# Nanobody variants against flagellar assembly factor FliW

The target is flagellar assembly factor FliW from a Lachnospiraceae bacterium.

Target sequence: MKITSRVFGKVEISDDRVITFPNGIVGFPQLKKFALLYDEEKGRETIQWLQSCDEESFAMPVLDPLFVKNDYCPVVDAAILEDVQLREMDDALVLVTVTVPKTLEEMTVNLKGPLIINVEKRKGCQVILEEESYPVKFKIYDILKKNRQKEKV

Starting nanobody, numbered sequentially along its chain: EVQLVESGGRLVRTGGSLRLSCAASGYTYTEIRAGWFRQAPGKEREVVAAISANIALTWYADSVKGRFTISRDNAKNTVYLQMNSLKPEDTAVYYCARRFRDPFSPEPFATEEYWGQGTQVTVSS

In silico complex, binder last:
């Protein structure tokens, strides 16, 4: 399918790149089809975009939480895993949404509301964790800056 | 390129315990999943246990549930298989397989899977 992304302009998305969120995402239950987009030339960039296929103007910045919290390992209810049909040896891709304010130093990720994607079946869900140790606003700017410095060494 | 080194396989008696290790080196990518597989002589390779890298999700074959525990230590970049109450039927070559996300691929789900050379576990009567 062809869409006009606010971030990437005109892009063509093959059917095998489409991720179905049967229940949508929190706050947007009607947005059920997404594609994960990123800049191929900057392959080390940690921030990617979950682009809606239903609403071209809607895209969320996301990243892999292990880049900013390497011990991130939330407990997820088995009933939720059934919603994405996560079976034996299916890969789970976990992403967290990024809030990018005007002041970049205040950039955060939502560790409490991860997106869990079944890579094999292209099905995803957003989970709200019961764990108190995972905040909705986890500051990441200094961590990302430090990580870029380590890559150069 | 990622290299995996399994260790810990040896001869043990029925009812004994053993811990296998799978250390990864040469890696700069985010891991998605690790698993332990085994192959007995004349049999097909089968999955024993798997662990997700970034959610608390484990899977075990029915034949090992309650006896085996998979775990990971991110600081050592190592995945473990704790094997308790061993039976002669557990005799096999055990392989570690670990899958890593490729952040440089144009495919957002692209992964690379790496396998160790195997470690022999023998359980005697």
């Amino acid at each position: 399918m062809k869409i006009t992304s606010r971030v990437f302009g005109k892009v063509e998305i093959s059917d095998d790149r489409v991720i179905t969120f049967p229940n949508g995402i929190v706050g947007f239950p009607q947005l059920k089809k997404f594609a994960l987009l990123y800049d191929e030339e900057k392959g080390r960039e940690t921030i990617q975009w979950l682009q809606s296929c239903d609403e071209e103007s809607f895209a969320m910045p996301v990243l892999d939480p292990l880049f900013v919290k390497n011990d991130y390992c939330p407990v997820v209810d088995a009933a939720i895993l059934e919603d994405v049909q996560l079976r034996e040896m299916d890969d789970a891709l976990v992403l967290v949404t990024v809030t990018v304010p005007k002041t970049l130093e205040e950039m955060t990720v939502n560790l409490k509301g991860p997106l869990i994607i079944n890579v094999e079946k292209r099905k995803g869900c957003q989970v709200i964790l019961e764990e108190e140790s995972y905040p909705v606003k986890f500051k990441i700017y200094d961590i990302l800056k430090k990580n870029r410095q380590k890559e150069k060494v | 390129e990622v290299q995996l080194v399994e260790s810990g396989g040896r001869l043990v008696r029925t009812g004994g315990s053993l811990r296998l290790s799978c250390a990864a080196s040469g890696y700069t990518y985010t891991e998605i999943r690790a698993g332990w597989f085994r192959q007995a002589p004349g049999k097909e390779r089968e999955v024993v246990a798997a662990i997700s890298a970034n959610i608390a999700l484990t899977w075990y074959a029915d034949s090992v549930k309650g006896r085996f525990t998979i775990s990971r230590d991110n600081a050592k970049n190592t995945v473990y298989l704790q094997m308790n109450s061993l039976k002669p039927e557990d005799t096999a070559v055990y392989y570690c397989a670990r899958r890593f996300r490729d952040p440089f691929s144009p495919e957002p789900f692209a992964t690379e899977e790496y396998w160790g050379q195997g470690t022999q576990v023998t359980v005697s009567s």

All structures and binding outcomes here are computed predictions, not measurements.

## Contacts across the three CDRs

Ser52Asn, in CDR2 of the starting parent, leaves predicted binding about the same. The serine has no consistent contact with FliW, whereas the asparagine hydrogen-bonds to the backbone of target Ala92. Binder Tyr29 also picks up contacts with target Phe67 and Glu151. These additions bring no clear benefit, so the parent is kept.

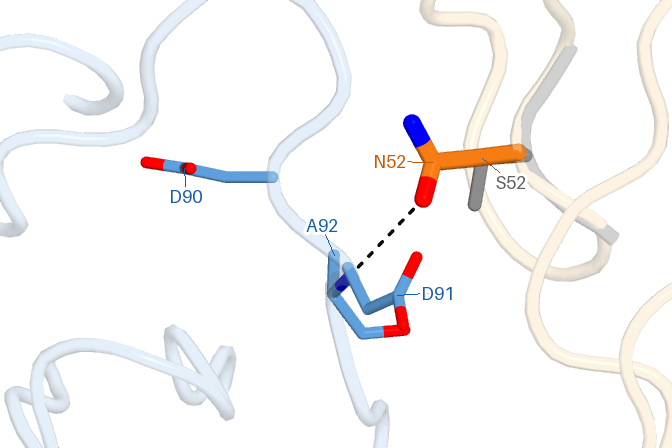
Ser52Asn near target Asp90, Asp91 and Ala92, with the old side chain in gray, the new one in orange and target residues in blue. These views use one predicted model apiece and draw its polar contacts as dashes; a bond that most other predictions lack is treated as absent in the text.

With Arg33Asn, in CDR1, predicted binding is weaker. The arginine lies against target Met89 and forms a salt bridge with target Asp91. The shorter, neutral asparagine only grazes target Met89 and Asp90, which suggests that both reach and charge matter here.

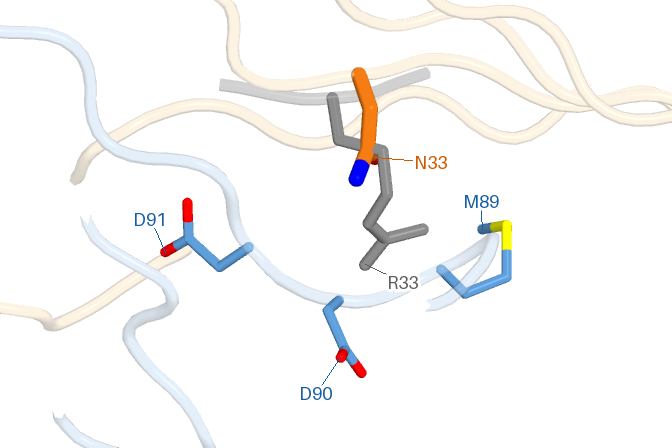
Arg33Asn beside target Met89, Asp90 and Asp91.

The CDR3 edit Phe109Trp makes no appreciable difference to predicted binding. The phenylalanine rests on target Ile19, Val119 and Arg122, and tryptophan keeps these contacts while extending to target Arg17. The smaller ring apparently covers this patch well enough, and the parent retains it.

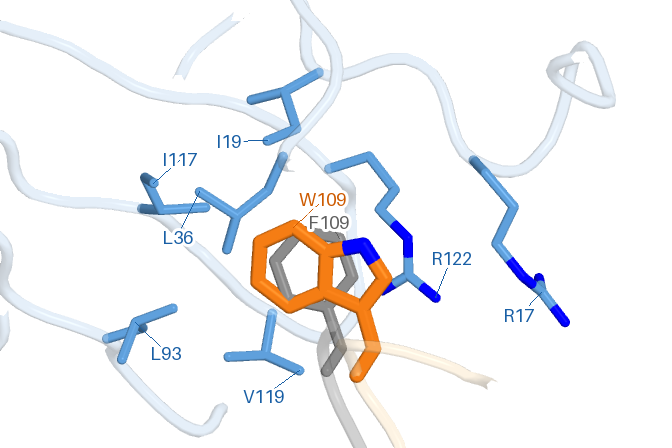
Phe109Trp among target Arg17, Ile19, Val119 and Arg122.

For Pro103Asn, also in CDR3, predicted binding stays level with the parent. Proline only brushes target Tyr38, and asparagine only brushes target Arg44. With neither side chain much engaged, there is probably little to gain or lose in the exchange.

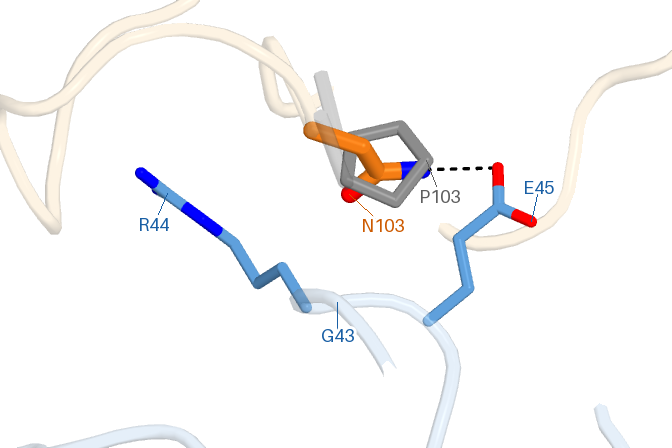
Pro103Asn near target Gly43, Arg44 and Glu45.

Arg33His gives weaker predicted binding. Histidine preserves the contact with target Met89 but not the salt bridge to target Asp91, and binder Arg99 loses its own salt bridge to target Glu120. Histidine is shorter than arginine and mostly uncharged at neutral pH, so the likely lesson is that touching the methionine cannot replace the charge pairing.

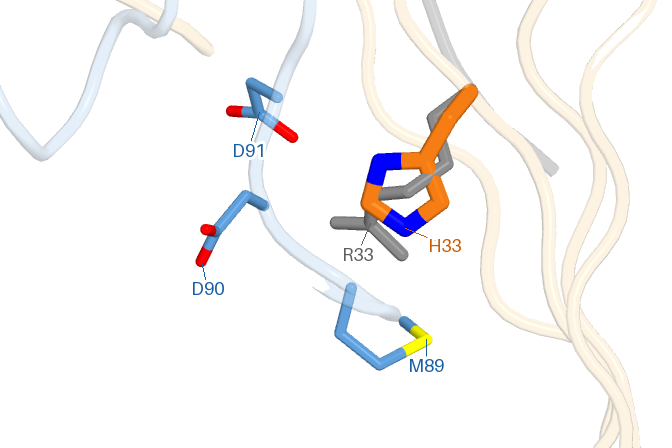
Arg33His beside target Met89, Asp90 and Asp91.

## CDR2 beside target Ala92 and Val94

Predicted binding is essentially unchanged by Ser52Asp. Where serine has no regular partner, aspartate makes a glancing contact with target Ala92. Elsewhere, binder Tyr29 and Arg33 gain hydrogen bonds, while binder Ala50, Leu57 and Arg99 lose contacts. These shifts may offset one another, and Ser52 stays.

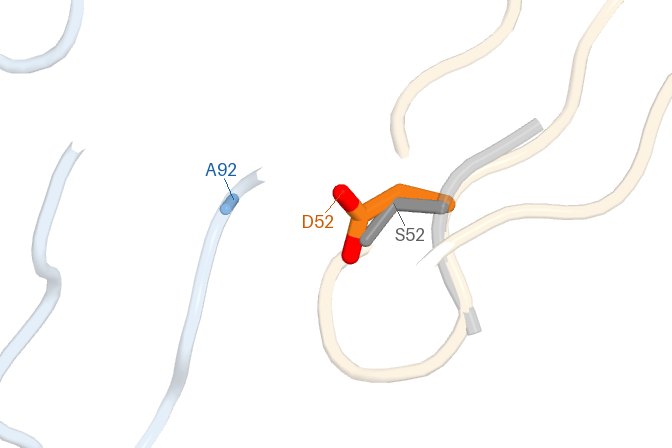
Ser52Asp next to target Ala92.

With Asn54Ser, predicted binding is stronger, and this variant becomes the parent. The asparagine touches target Leu66 and Val94, while serine touches only the valine. No new contact explains the gain. One possibility is that a small side chain fits more easily here and avoids holding a polar amide against hydrophobic residues.

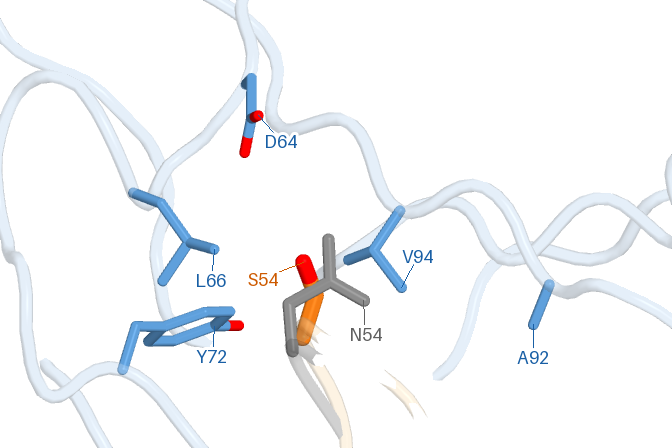
Asn54Ser with target Asp64, Leu66, Tyr72, Ala92 and Val94.

Ser54Trp makes predicted binding far weaker than that of the new parent. The serine sits against target Val94, but the tryptophan variant cannot be placed reliably on FliW, so its contacts are unknown. The indole is plausibly too large for the space.

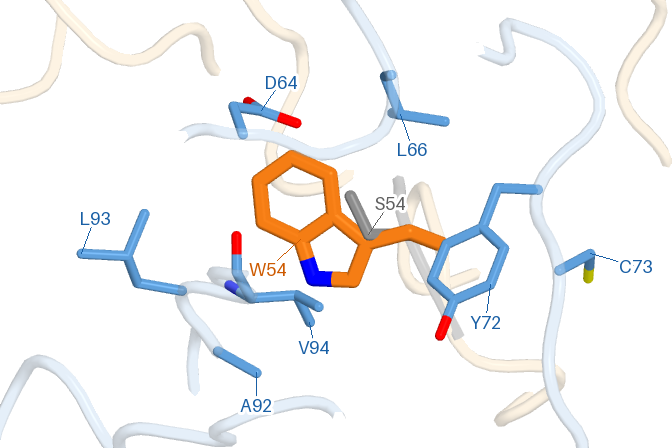
Ser54Trp with nearby target residues, including Leu66, Tyr72 and Val94.

## The hydrophobic surfaces at target Val119 and Val94

Predicted binding is weaker with Phe109Gln. Glutamine still touches target Val119 and hydrogen-bonds to the backbone of target Val119 and Glu120, but it gives up the ring's contacts with target Ile19 and Arg122. Binder Pro106 gains a contact with target Arg17. Interface hydrogen bonds must compete with bonds to water, and here they seem not to repay the lost nonpolar coverage.

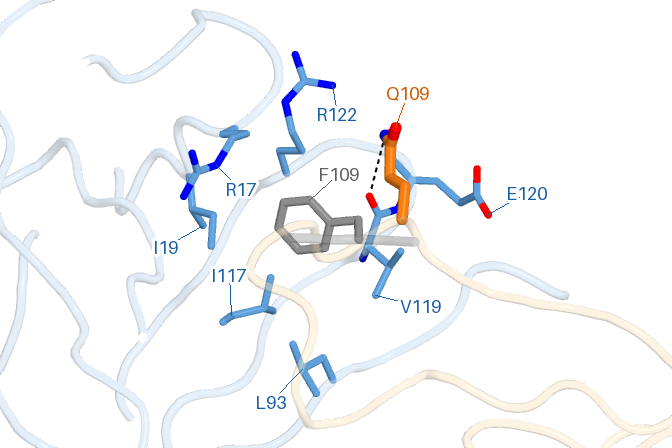
Phe109Gln among target Ile19, Val119, Glu120 and Arg122.

Ser54Phe, back in CDR2, gives far weaker predicted binding. Like serine, phenylalanine contacts target Val94, but its neighbours are disturbed. Binder Ile55 leaves target Pro74, and binder Ala56 loses both its backbone hydrogen bond to that proline and its contact with target Val75. The ring probably pushes the loop out of place, consistent with serine faring best at this position, asparagine less well and both aromatics poorly.

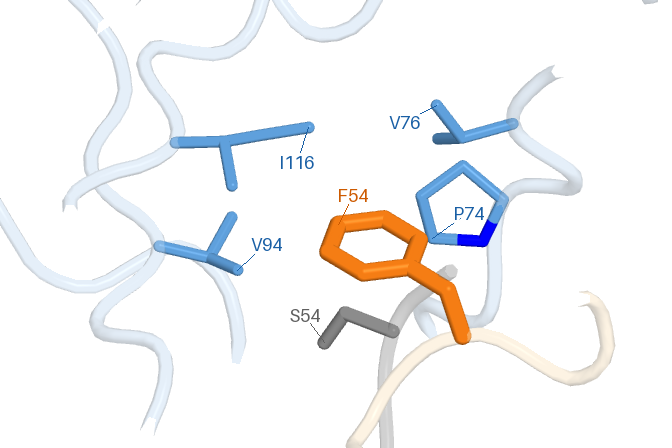
Ser54Phe near target Pro74, Val76, Val94 and Ile116, with the parent superimposed on the variant's pose.

Phe109Met leaves predicted binding much as it is. Methionine maintains the contacts with target Ile19, Val119 and Arg122 and also reaches target Leu93. Since methionine and tryptophan are tolerated and glutamine is not, the position appears to need a sizeable hydrophobic group, aromatic or otherwise. The parent keeps Phe109.

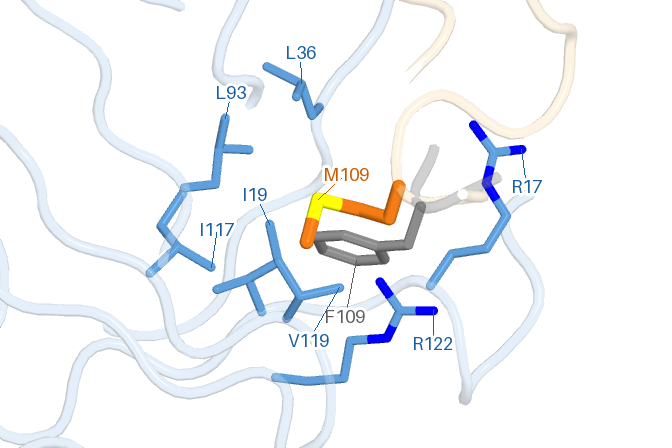
Phe109Met among target Ile19, Leu93, Val119 and Arg122.

## CDR3 around target Leu93

Arg101Trp gives stronger predicted binding and is carried forward. The arginine hydrogen-bonds to target Gln48 and leans on target Leu93. Tryptophan gives up that bond but lies against target Leu36, Gln48 and Leu93, and its broad ring probably suits the leucines better than a charged group does. The surroundings may contribute too: binder Tyr29 meets target Arg44, binder Pro103 meets target Gln48, and binder Phe104 trades target Glu45 for Tyr38.

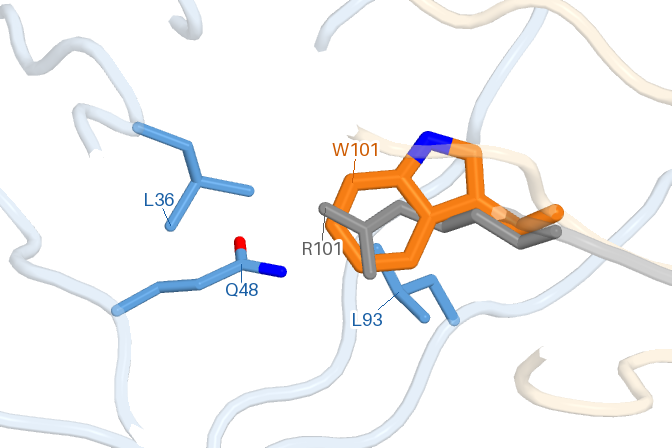
Arg101Trp beside target Leu36, Gln48 and Leu93.

With Thr111Val, predicted binding is stronger, and the variant takes over as parent. Threonine has no persistent contact, and valine only skims target Asp91 and Val119. Binder Leu57 gains a contact with target Glu88 as binder Trp59 loses its hydrogen bond to it, and binder Trp101 moves off target Gln48. These contacts do not readily explain the gain, although replacing a hydroxyl with a methyl group may help the loop settle.

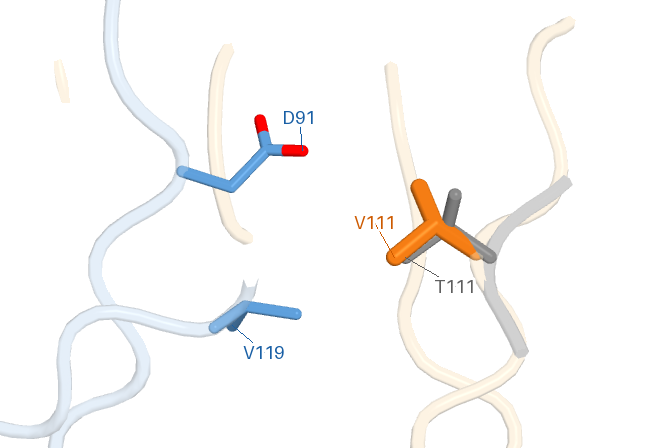
Thr111Val near target Asp91 and Val119.

Glu107Trp makes predicted binding weaker. The glutamate hardly reaches target Arg17, whereas tryptophan spreads over target Arg17, Ile19, Leu93, Val119 and Arg122. Among other shifts, binder Pro106 loses its backbone hydrogen bond to target Arg17, and binder Pro108 loses contact with the same residue. The indole may be distorting CDR3 to reach a surface that binder Phe109 already largely covers.

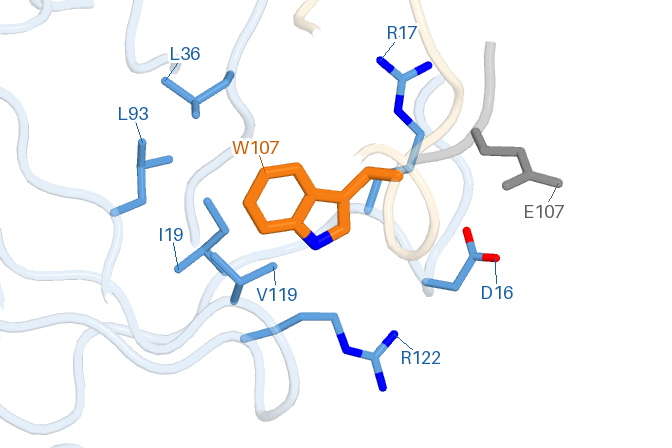
Glu107Trp among target Arg17, Ile19, Leu93, Val119 and Arg122, with the parent superimposed on the variant's pose.

## CDR1 and CDR2 along target Met89 to Val94

Predicted binding is far weaker with Arg33Ala. In the parent, the arginine lies along target Met89, hydrogen-bonds to its backbone and pairs with target Asp91. The variant yields no trustworthy model of the complex, but a methyl group could supply neither polar interaction. As with asparagine and histidine, the result points to a need for a long, positively charged side chain.

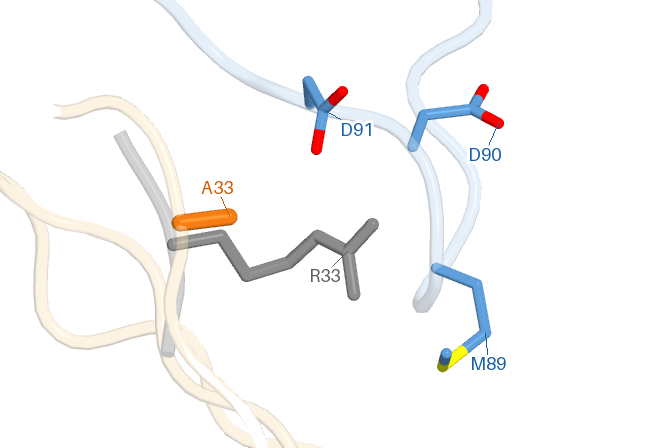
Arg33Ala with target Met89, Asp90 and Asp91.

Ile55Leu, in CDR2, has no clear effect on predicted binding. Isoleucine contacts target Pro74 and Val76, while leucine turns to target Val94 and Ile116. One set of hydrophobic contacts seems to substitute for the other, and the parent is unchanged.

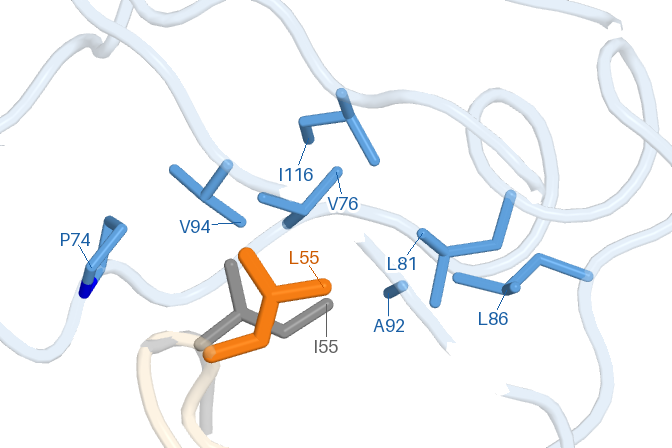
Ile55Leu among target Pro74, Val76, Val94 and Ile116.

With Ile32Trp, in CDR1, predicted binding is far weaker. Both side chains touch target Asp91, Ala92 and Leu93, and tryptophan adds target Val119. Although some contacts form elsewhere, binder Trp101 loses target Leu93, binder Pro103 loses target Gln48, and framework Val47 loses target Met89. The larger ring probably crowds its neighbours out of their preferred positions.

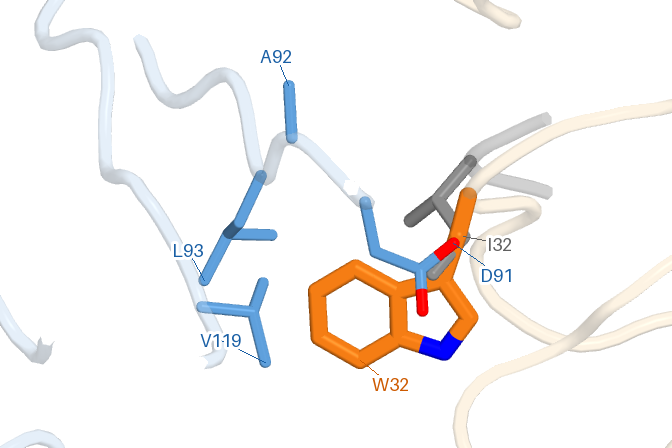
Ile32Trp beside target Asp91, Ala92, Leu93 and Val119.

Ile55His gives far weaker predicted binding. Histidine contacts target Cys73 in place of Pro74 and Val76. Binder Ala56 loses its backbone hydrogen bond to target Pro74 and its contact with target Val75, just as it does with Ser54Phe. A polar ring seems ill suited to a surface that accepts either isoleucine or leucine.

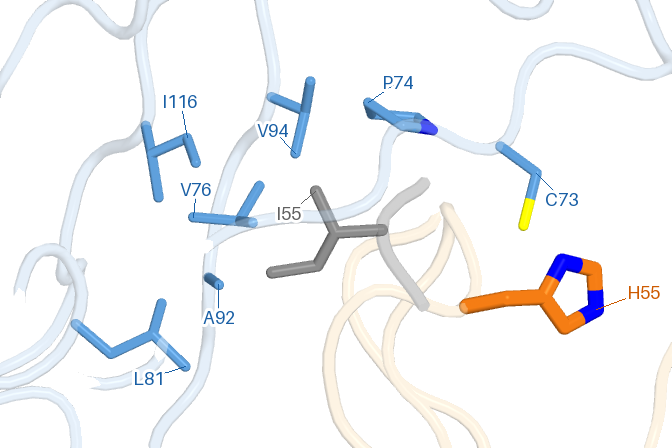
Ile55His among target Cys73, Pro74, Val76, Val94 and Ile116.

## The interface as a whole

The best design in the series is Asn54Ser + Arg101Trp + Thr111Val, whose predicted binding is far stronger than that of the starting nanobody. Its interface is modelled with confidence.

Its sequence: EVQLVESGGRLVRTGGSLRLSCAASGYTYTEIRAGWFRQAPGKEREVVAAISASIALTWYADSVKGRFTISRDNAKNTVYLQMNSLKPEDTAVYYCARRFWDPFSPEPFAVEEYWGQGTQVTVSS

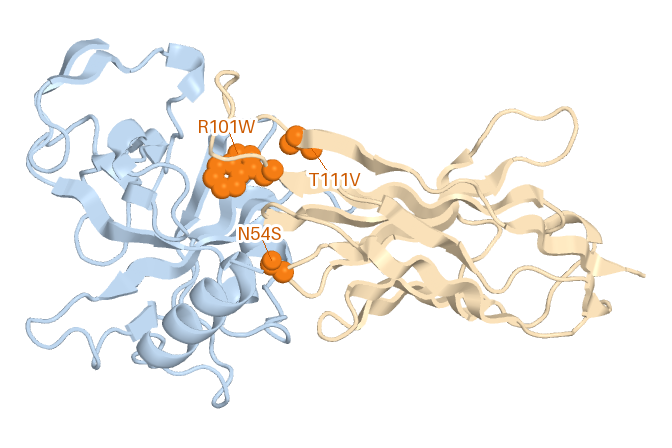
The whole complex, with FliW in pale blue, the nanobody in pale orange and the side chains that differ from the start as orange spheres.

In CDR1, the predictions favor arginine at position 33, where it pairs with target Asp91 and lies along target Met89, and isoleucine over the bulkier tryptophan at 32. In CDR2 they favor a small residue at 54 and a branched aliphatic one at 55, with the backbone of binder Ala56 hydrogen-bonded to target Pro74. In CDR3 they favor tryptophan at 101 against target Leu36 and Leu93, a large hydrophobic residue at 109 against target Ile19 and Val119, and valine over threonine at 111. Binder positions 52 and 103 tolerate the edits tried.

The predictions argue against removing the binder's charge at 33, putting polar side chains at 55 or 109, and adding large rings at 32, 54 or 107. They favor side chains that fit while preserving the interactions around them, since extra contact at one position can accompany weaker predicted binding overall.